Side-chain swaps in an antibody against an acyl carrier protein-like protein

The target is an acyl carrier protein-like protein from Streptomyces sp. 769, and the sequence used here may be one domain of it. The binding site spans a helix, the loop that follows it and a stretch near the C-terminus. The binder is an antibody Fv of 224 residues, made of a VH and a VL chain.

Target sequence: MTVEDLKRILLQAAGSDSSADLARDIADISFDELGYDSLARLETVSRIERELGIRLDDATAEAPTPRELVELVNQKLVPSA

Starting design: VH: QVQLVQSGGGLVKPGGSLRLSCAASGFTFDKYLMSWIRQAPGKGLEWVSDISANGGEKEYADFVKGRLTISRDNVKNSMYLHMNSLRVEDTAVYYCARYDGWIEVWGQGTLVTVSA VL: EIVMTQSPGTLSLSPGETATLSCRASQMLRGHNVAWYQQRRGQAPRLLIYGASTRYTDTPDRFRGSGSGTDFILTISRLEPEDFAVYYCQYELFSVSTFGQGTKLEIK

Co-folded model of the target and the binder:
């Protein structure tokens, strides 16, 4: 999963009001600054769970930036032995 | 056509073991988290276990922890529930299910009866 | 643990009437991951509503989901004979997955 993959999911989770802010490089911009409150972040994480067939957690939903969220998601995609 | 076909149920004595099987077809099995859900006769639905798409993460309800093991074989497009130390209260129809944030696809159900 | 409590346990109505089924959470839910399922006798459940209010594919428009926080409602208008079944609500967030005990909608 990449930050570009996440942009598509962020648009789905919050609707059109955030789309202009997502056109730029957002990897290190906080979700608060992007206008995503705790509910919107939960919706985003739930959409990621569905697309990737994984369980995520509160730590992922509390990730402050897109970069950190993607890193936590990608840790869950690494197969365990 | 999307399908989940179940097998492996039956009658077993308390303390016994069974393996339930769920064969998937019509979709990309290895992209989906899969679940087991059960329903005791005349009772409601109860979540049992989940397994992640790649099989790396597994979750269990507290009432079955330590007795049931979920697994999957993404080459055979199949999921399994290994049931050990069975109790009378485990008597139920067991459904395999494809999880999409909700449960869109259900198997036909497999009856497990635990009786002395 | 979050408990989903459905009421009434049984609802007896006639075709053409409107059914109102309630699902209440034991605490404020985080997010809108509430779904409704229909189970006809002898069949596996099927999905009707997800996200509290979004109808699943092929769910008739007479089925409407609503609610937030702790109180969720399924409304079935203009009841058809095939609508007499058991209905379950479900909450799921991350590793939390809880079904209500069901409401049986039976023909009067």

Residues are numbered sequentially along each chain rather than by an antibody scheme. All structures and binding effects here are computed, not measured.

In the starting model, the interface centers on target R55. It forms salt bridges with VH D50 and VL E92, while VH Y99 lies against it and makes a hydrogen bond to it. VH L33 covers the target loop from G53 to R55, and VH A53 pairs its backbone with that of target G53. VL F94 sits between that loop and the helix, with VL L93 nearby against target L42. Farther out, VH W102 rests on target R50, VL R30 pairs with target D58, and VH N54, G56 and E57 make polar contacts with the target's C-terminal stretch. This design is the first lead, and each new design is built on the current lead and compared with it.

1. The VL H32Y+F94Y variant shows far poorer predicted binding. In the current lead, VL H32 only grazes target L39, but VL F94 nestles among target L42, V45, E49, L56, D57 and D58, and its backbone hydrogen bonds to target R55. The variant cannot be placed reliably on the target, so its contacts are unknown. A hydroxyl added to a tightly enclosed ring may be costly, as may a larger ring in CDR-L1, and the paired swaps do not separate these possibilities. Neither is kept.

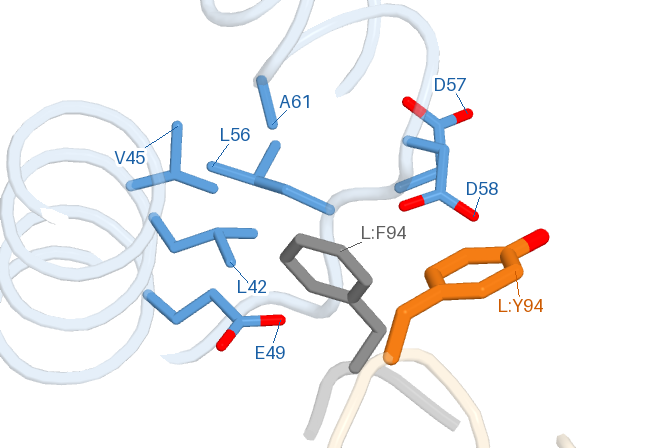
VL F94Y is laid onto the earlier pose beside target L42, V45, E49, L56, D57, D58 and A61, with the old side chain gray, the new one orange and target residues blue. Dashes in these pictures mark polar contacts in a single prediction; the text goes by what most predictions agree on, which may be fewer bonds.

2. If VL G31D is engineered into this binder, the target is expected to find it a far looser partner. The glycine, in CDR-L1, lies just within reach of target L39 and L42, and with aspartate there is no dependable model of the complex. A charged group is probably unwelcome beside these leucines, which offer it no polar partner. The loop may also need the backbone freedom of glycine. The starting design remains the lead.

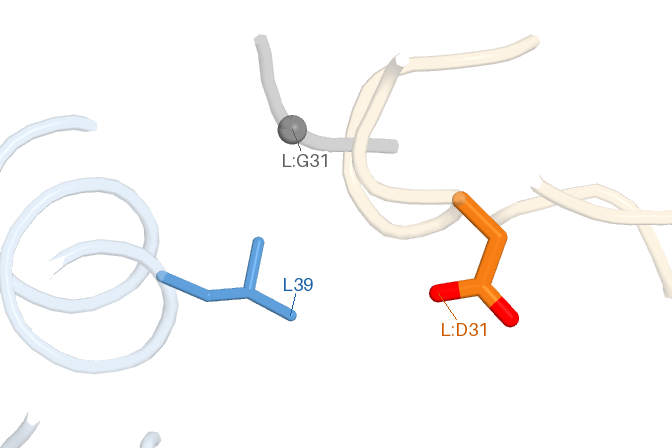
VL G31D is laid onto the earlier pose near target L39.

3. For the swap VL R30N, the computed verdict is destabilizing for binding. The arginine forms a salt bridge with target D58. Asparagine instead hydrogen bonds to target E43, and VL H32 also comes to rest against that glutamate. The new contacts apparently do not repay what is lost, perhaps because a small polar side chain at the rim gains little by exchanging water for a protein partner. Arginine stays.

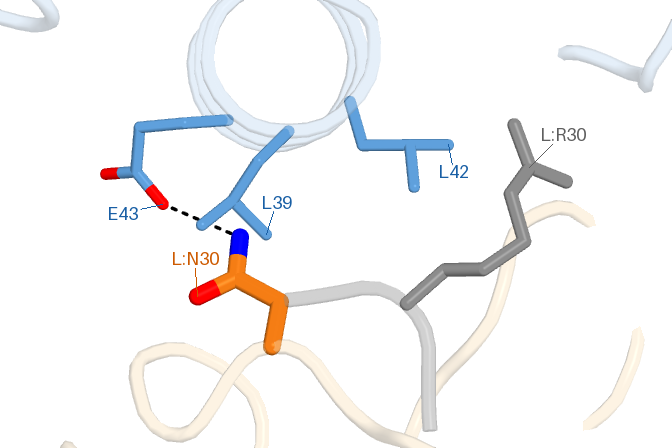
VL R30N is shown with target L39, L42 and E43, the old binder laid onto the new pose.

4. The predicted affinity conferred by VH S52T+Y99Q trails that of the current lead by a wide margin. VH S52 makes only glancing contact with target G53 and I54, whereas VH Y99 offers target R55 both a ring face and a hydrogen bond. No trustworthy pose emerges for the variant. Glutamine can hydrogen bond but has no aromatic surface to lay against an arginine, which is a plausible cause, although the added methyl of threonine could also crowd the target loop. Both swaps are dropped.

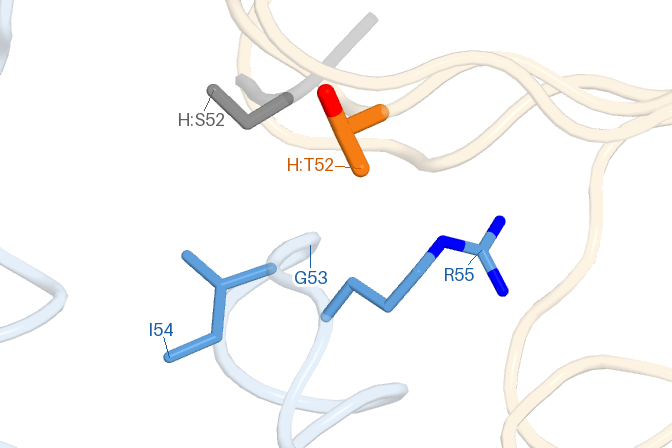
VH S52T is shown beside target G53, I54 and R55.

5. The VH W102E + VL F94M variant shows much poorer modelled binding. It removes the tryptophan that rests on target R50 and the phenylalanine that fills the patch around target L42, V45 and L56, and it has no reliable bound position. Glutamate might seem a natural partner for arginine, and methionine is still hydrophobic, but neither offers a broad, rigid face. Losing either ring could account for the result. The lead is unchanged.

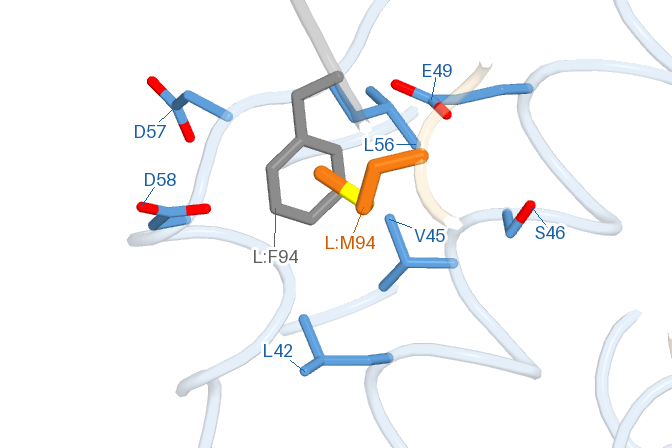
VL F94M is shown among target L42, V45, S46, E49, L56, D57 and D58.

6. With VH G56L + VL E92D engineered into the binder, the target is predicted to find it a tighter partner. VH G56 offers a backbone hydrogen bond to target S80, and leucine trades this for contact with the nonpolar target residues V78 and P79. At VL 92, the shorter aspartate preserves the salt bridge to target R55. The new hydrophobic contact is the more visible change, though neither swap is tested alone. Both are carried forward in the new lead.

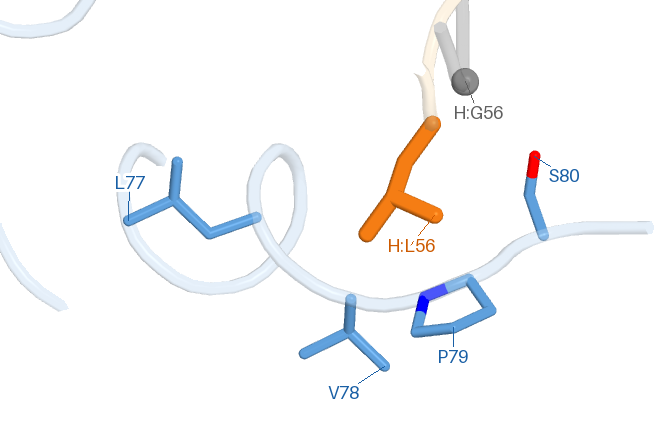
VH G56L is shown with target L77, V78, P79 and S80.

7. For VH L33Q + VL N33Q, the computed verdict is strongly destabilizing for binding. In the current lead, VH L33 lies across target G53, I54 and R55, while VL N33 merely brushes target S46. The variant yields no convincing complex. A polar amide probably suits the center of the interface less well than leucine, since it must shed water to sit there, but the longer VL side chain may contribute too. Neither swap is retained.

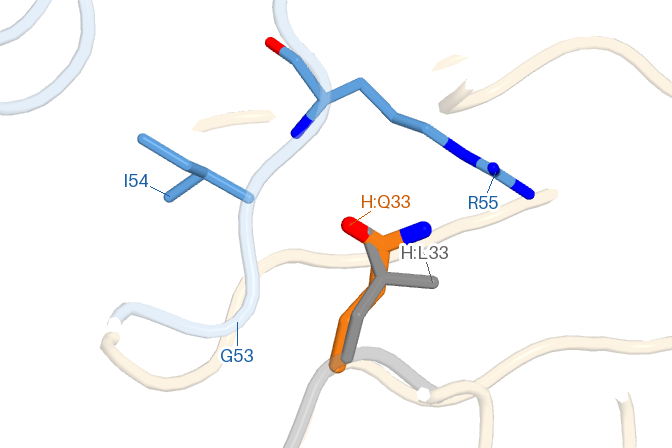
VH L33Q is laid onto the earlier pose against target G53, I54 and R55.

8. The modelled affinity conferred by VH D50E+D100Y exceeds that of the current lead. Glutamate at VH 50 keeps the salt bridge to target R55 and, being a methylene longer, also lies against that residue. At VH 100, an aspartate that scarcely reaches target R50 gives way to a tyrosine that rests on it. Arginine has a long aliphatic stem and a flat tip, so covering it may matter alongside matching its charge. The gain belongs to the pair, and both swaps enter the lead.

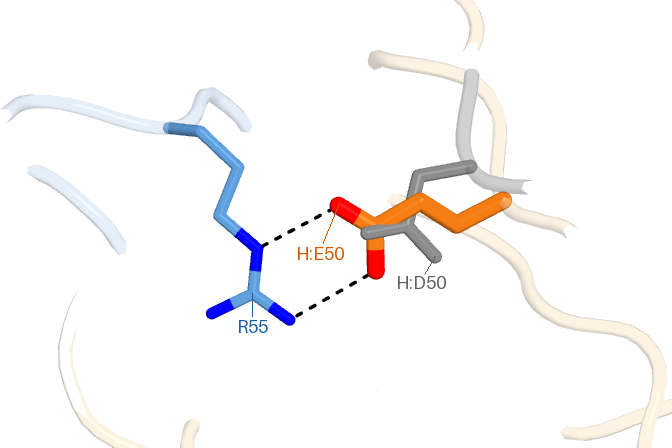
VH D50E is shown with target R55.

9. The VH L33I + VL F94Y variant shows poorer predicted binding. Isoleucine meets target G53, I54 and R55, just as leucine does. Tyrosine stays against target L42, V45, L56 and D58 and makes a backbone hydrogen bond to target R55, but it loses the contact that phenylalanine has in the current lead with target E49, D57 and A61. Together with design 1, this suggests that the hydroxyl fits the patch poorly, although VL F94Y has a companion swap in both cases. Design 8 remains the lead.

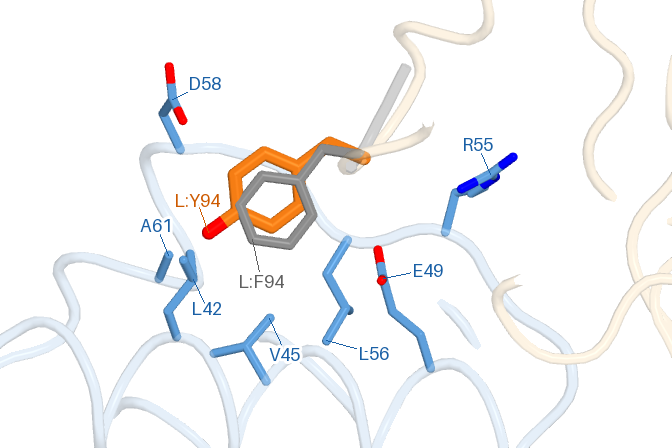
VL F94Y is shown among target L42, V45, E49, R55, L56, D58 and A61.

10. If VH Y99W is engineered into this binder, the target is expected to find it a tighter partner. Tryptophan gives up the tyrosine's hydrogen bond to target R55, but it still lies against that arginine and extends over target E49 and R50. Because this swap stands alone, the gain is its own. A broad aromatic surface seems to be worth more here than the hydrogen bond, which also fits the result with glutamine in design 4. VH W99 joins the lead.

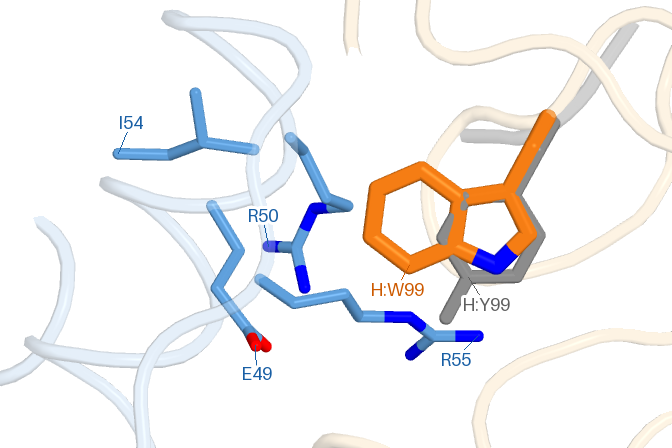
VH Y99W is shown with target E49, R50, I54 and R55.

11. For VH L56F, the computed verdict is roughly neutral for binding. Phenylalanine rests on target V78 and P79, as leucine does. This small nonpolar patch appears to accept either shape, with nothing further for the larger side chain to gain. The current lead keeps leucine.

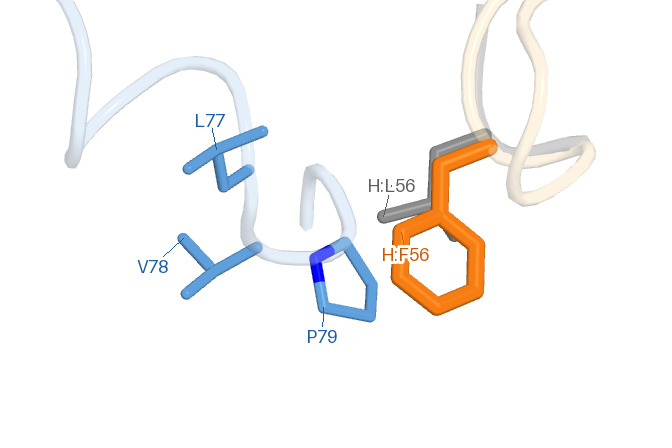
VH L56F is shown beside target L77, V78 and P79.

12. The predicted affinity conferred by VH E50D+W99F trails that of the current lead. Aspartate retains the salt bridge to target R55 but no longer lies along it. Phenylalanine still meets target R55 but falls short of target E49 and R50. Each swap conserves the kind of side chain while reducing its size, so the loss probably reflects shorter reach at one or both positions. VH E50 and W99 stay.

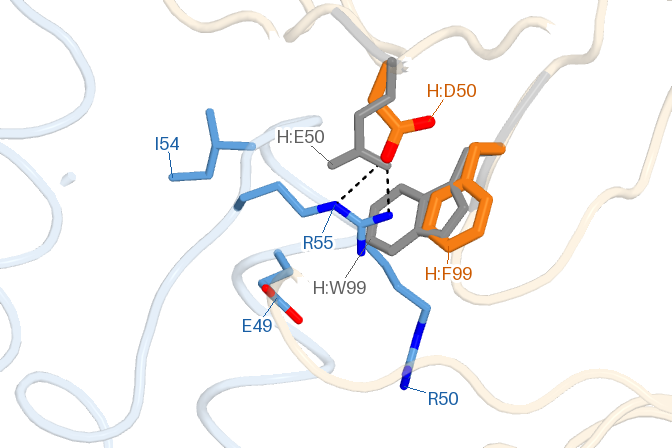
VH W99F and VH E50D are shown with target E49, R50, I54 and R55.

13. The VL R30H variant shows essentially unchanged predicted binding. The salt bridge to target D58 disappears, and histidine settles against target L42 instead. That bridge therefore seems replaceable: a ring on the leucine may make up for it where the asparagine hydrogen bond of design 3 does not. With no clear gain, the lead retains arginine.

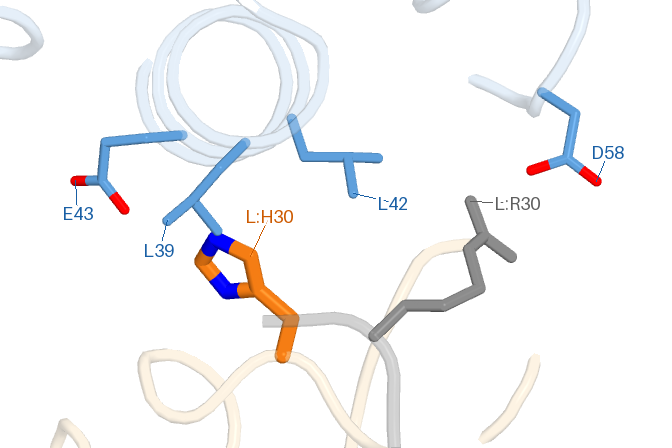
VL R30H is shown with target L39, L42, E43 and D58.

14. With VH Y32N+L33E engineered into the binder, the target is predicted to find it a far looser partner. VH Y32 has only marginal contact with target G53, while VH L33 covers target G53, I54 and R55. The variant cannot be positioned with confidence. Although an arginine is close by, a carboxylate probably makes a poor cover for this loop, in line with the glutamine of design 7. Loss of the neighboring tyrosine could also disturb CDR-H1. Both swaps are discarded.

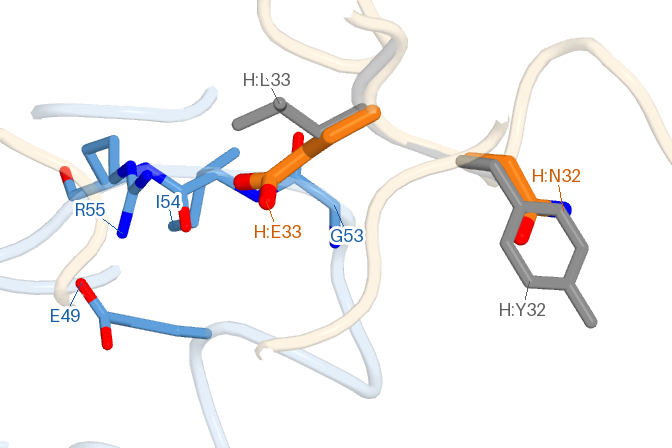
VH L33E and VH Y32N are laid onto the earlier pose near target E49, G53, I54 and R55.

15. For VH A53L+W102N, the computed verdict is strongly destabilizing for binding. The alanine sits against target G53 and shares a backbone hydrogen bond with it, whereas leucine finds no lasting contact. Asparagine at VH 102 hardly reaches target R50, on which the tryptophan rests. The binder also shifts. VH W99 gains contact with target G53 and I54, and VH Y100 hydrogen bonds to the backbone of target E51, but VH L33 leaves target G53 and I54, and VH E50 no longer lies along target R55. Leucine may be too bulky for the close backbone approach, though the missing tryptophan could share the blame. Neither swap is kept.

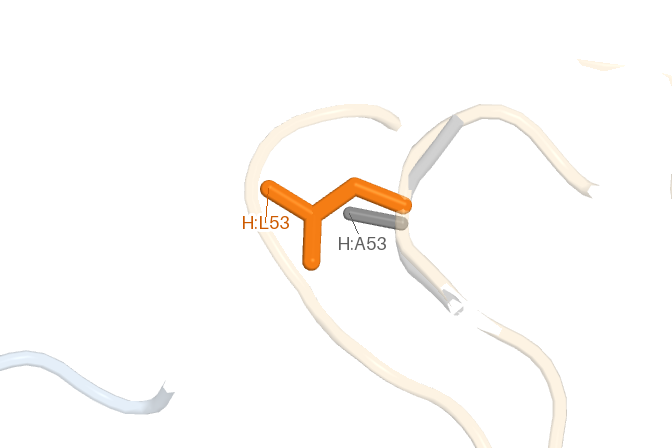
VH A53L is shown with the old binder laid onto the new pose and no target residue close enough to draw.

The best design overall is design 10, which carries VH D50E+G56L+Y99W+D100Y and VL E92D. Its predicted binding is far better than that of the starting design, and its interface is modelled with confidence.

Final design: VH: QVQLVQSGGGLVKPGGSLRLSCAASGFTFDKYLMSWIRQAPGKGLEWVSEISANGLEKEYADFVKGRLTISRDNVKNSMYLHMNSLRVEDTAVYYCARWYGWIEVWGQGTLVTVSA VL: EIVMTQSPGTLSLSPGETATLSCRASQMLRGHNVAWYQQRRGQAPRLLIYGASTRYTDTPDRFRGSGSGTDFILTISRLEPEDFAVYYCQYDLFSVSTFGQGTKLEIK

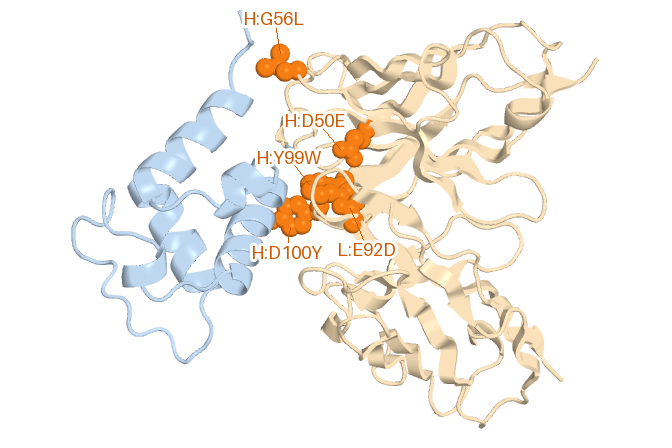
The whole final complex is shown with the target pale blue, the binder pale orange and the side chains that differ from the start as orange spheres.

The predictions favor a binder that surrounds target R55 with both negative charge and close-fitting surface. Glutamate at VH 50 and aspartate at VL 92 supply the salt bridges. Tryptophan at VH 99, the only gain traced to a single swap, reaches from that arginine to target E49 and R50, and the aromatic VH Y100 and W102 add further cover on target R50.

Around this center, the favored side chains are nonpolar: leucine at VH 33 over the target loop, a small alanine at VH 53 where the backbones meet, and phenylalanine at VL 94 against target L42, V45 and L56. The edges allow more choice, with leucine or phenylalanine at VH 56 for target V78 and P79, and arginine or histidine at VL 30.

The predictions disfavor aspartate at VL 31 and asparagine at VL 30. On the less direct evidence of paired swaps, they also argue against polar side chains at VH 33, bulk at VH 53, tyrosine or methionine at VL 94, and smaller or nonaromatic replacements for the tryptophans at VH 99 and 102.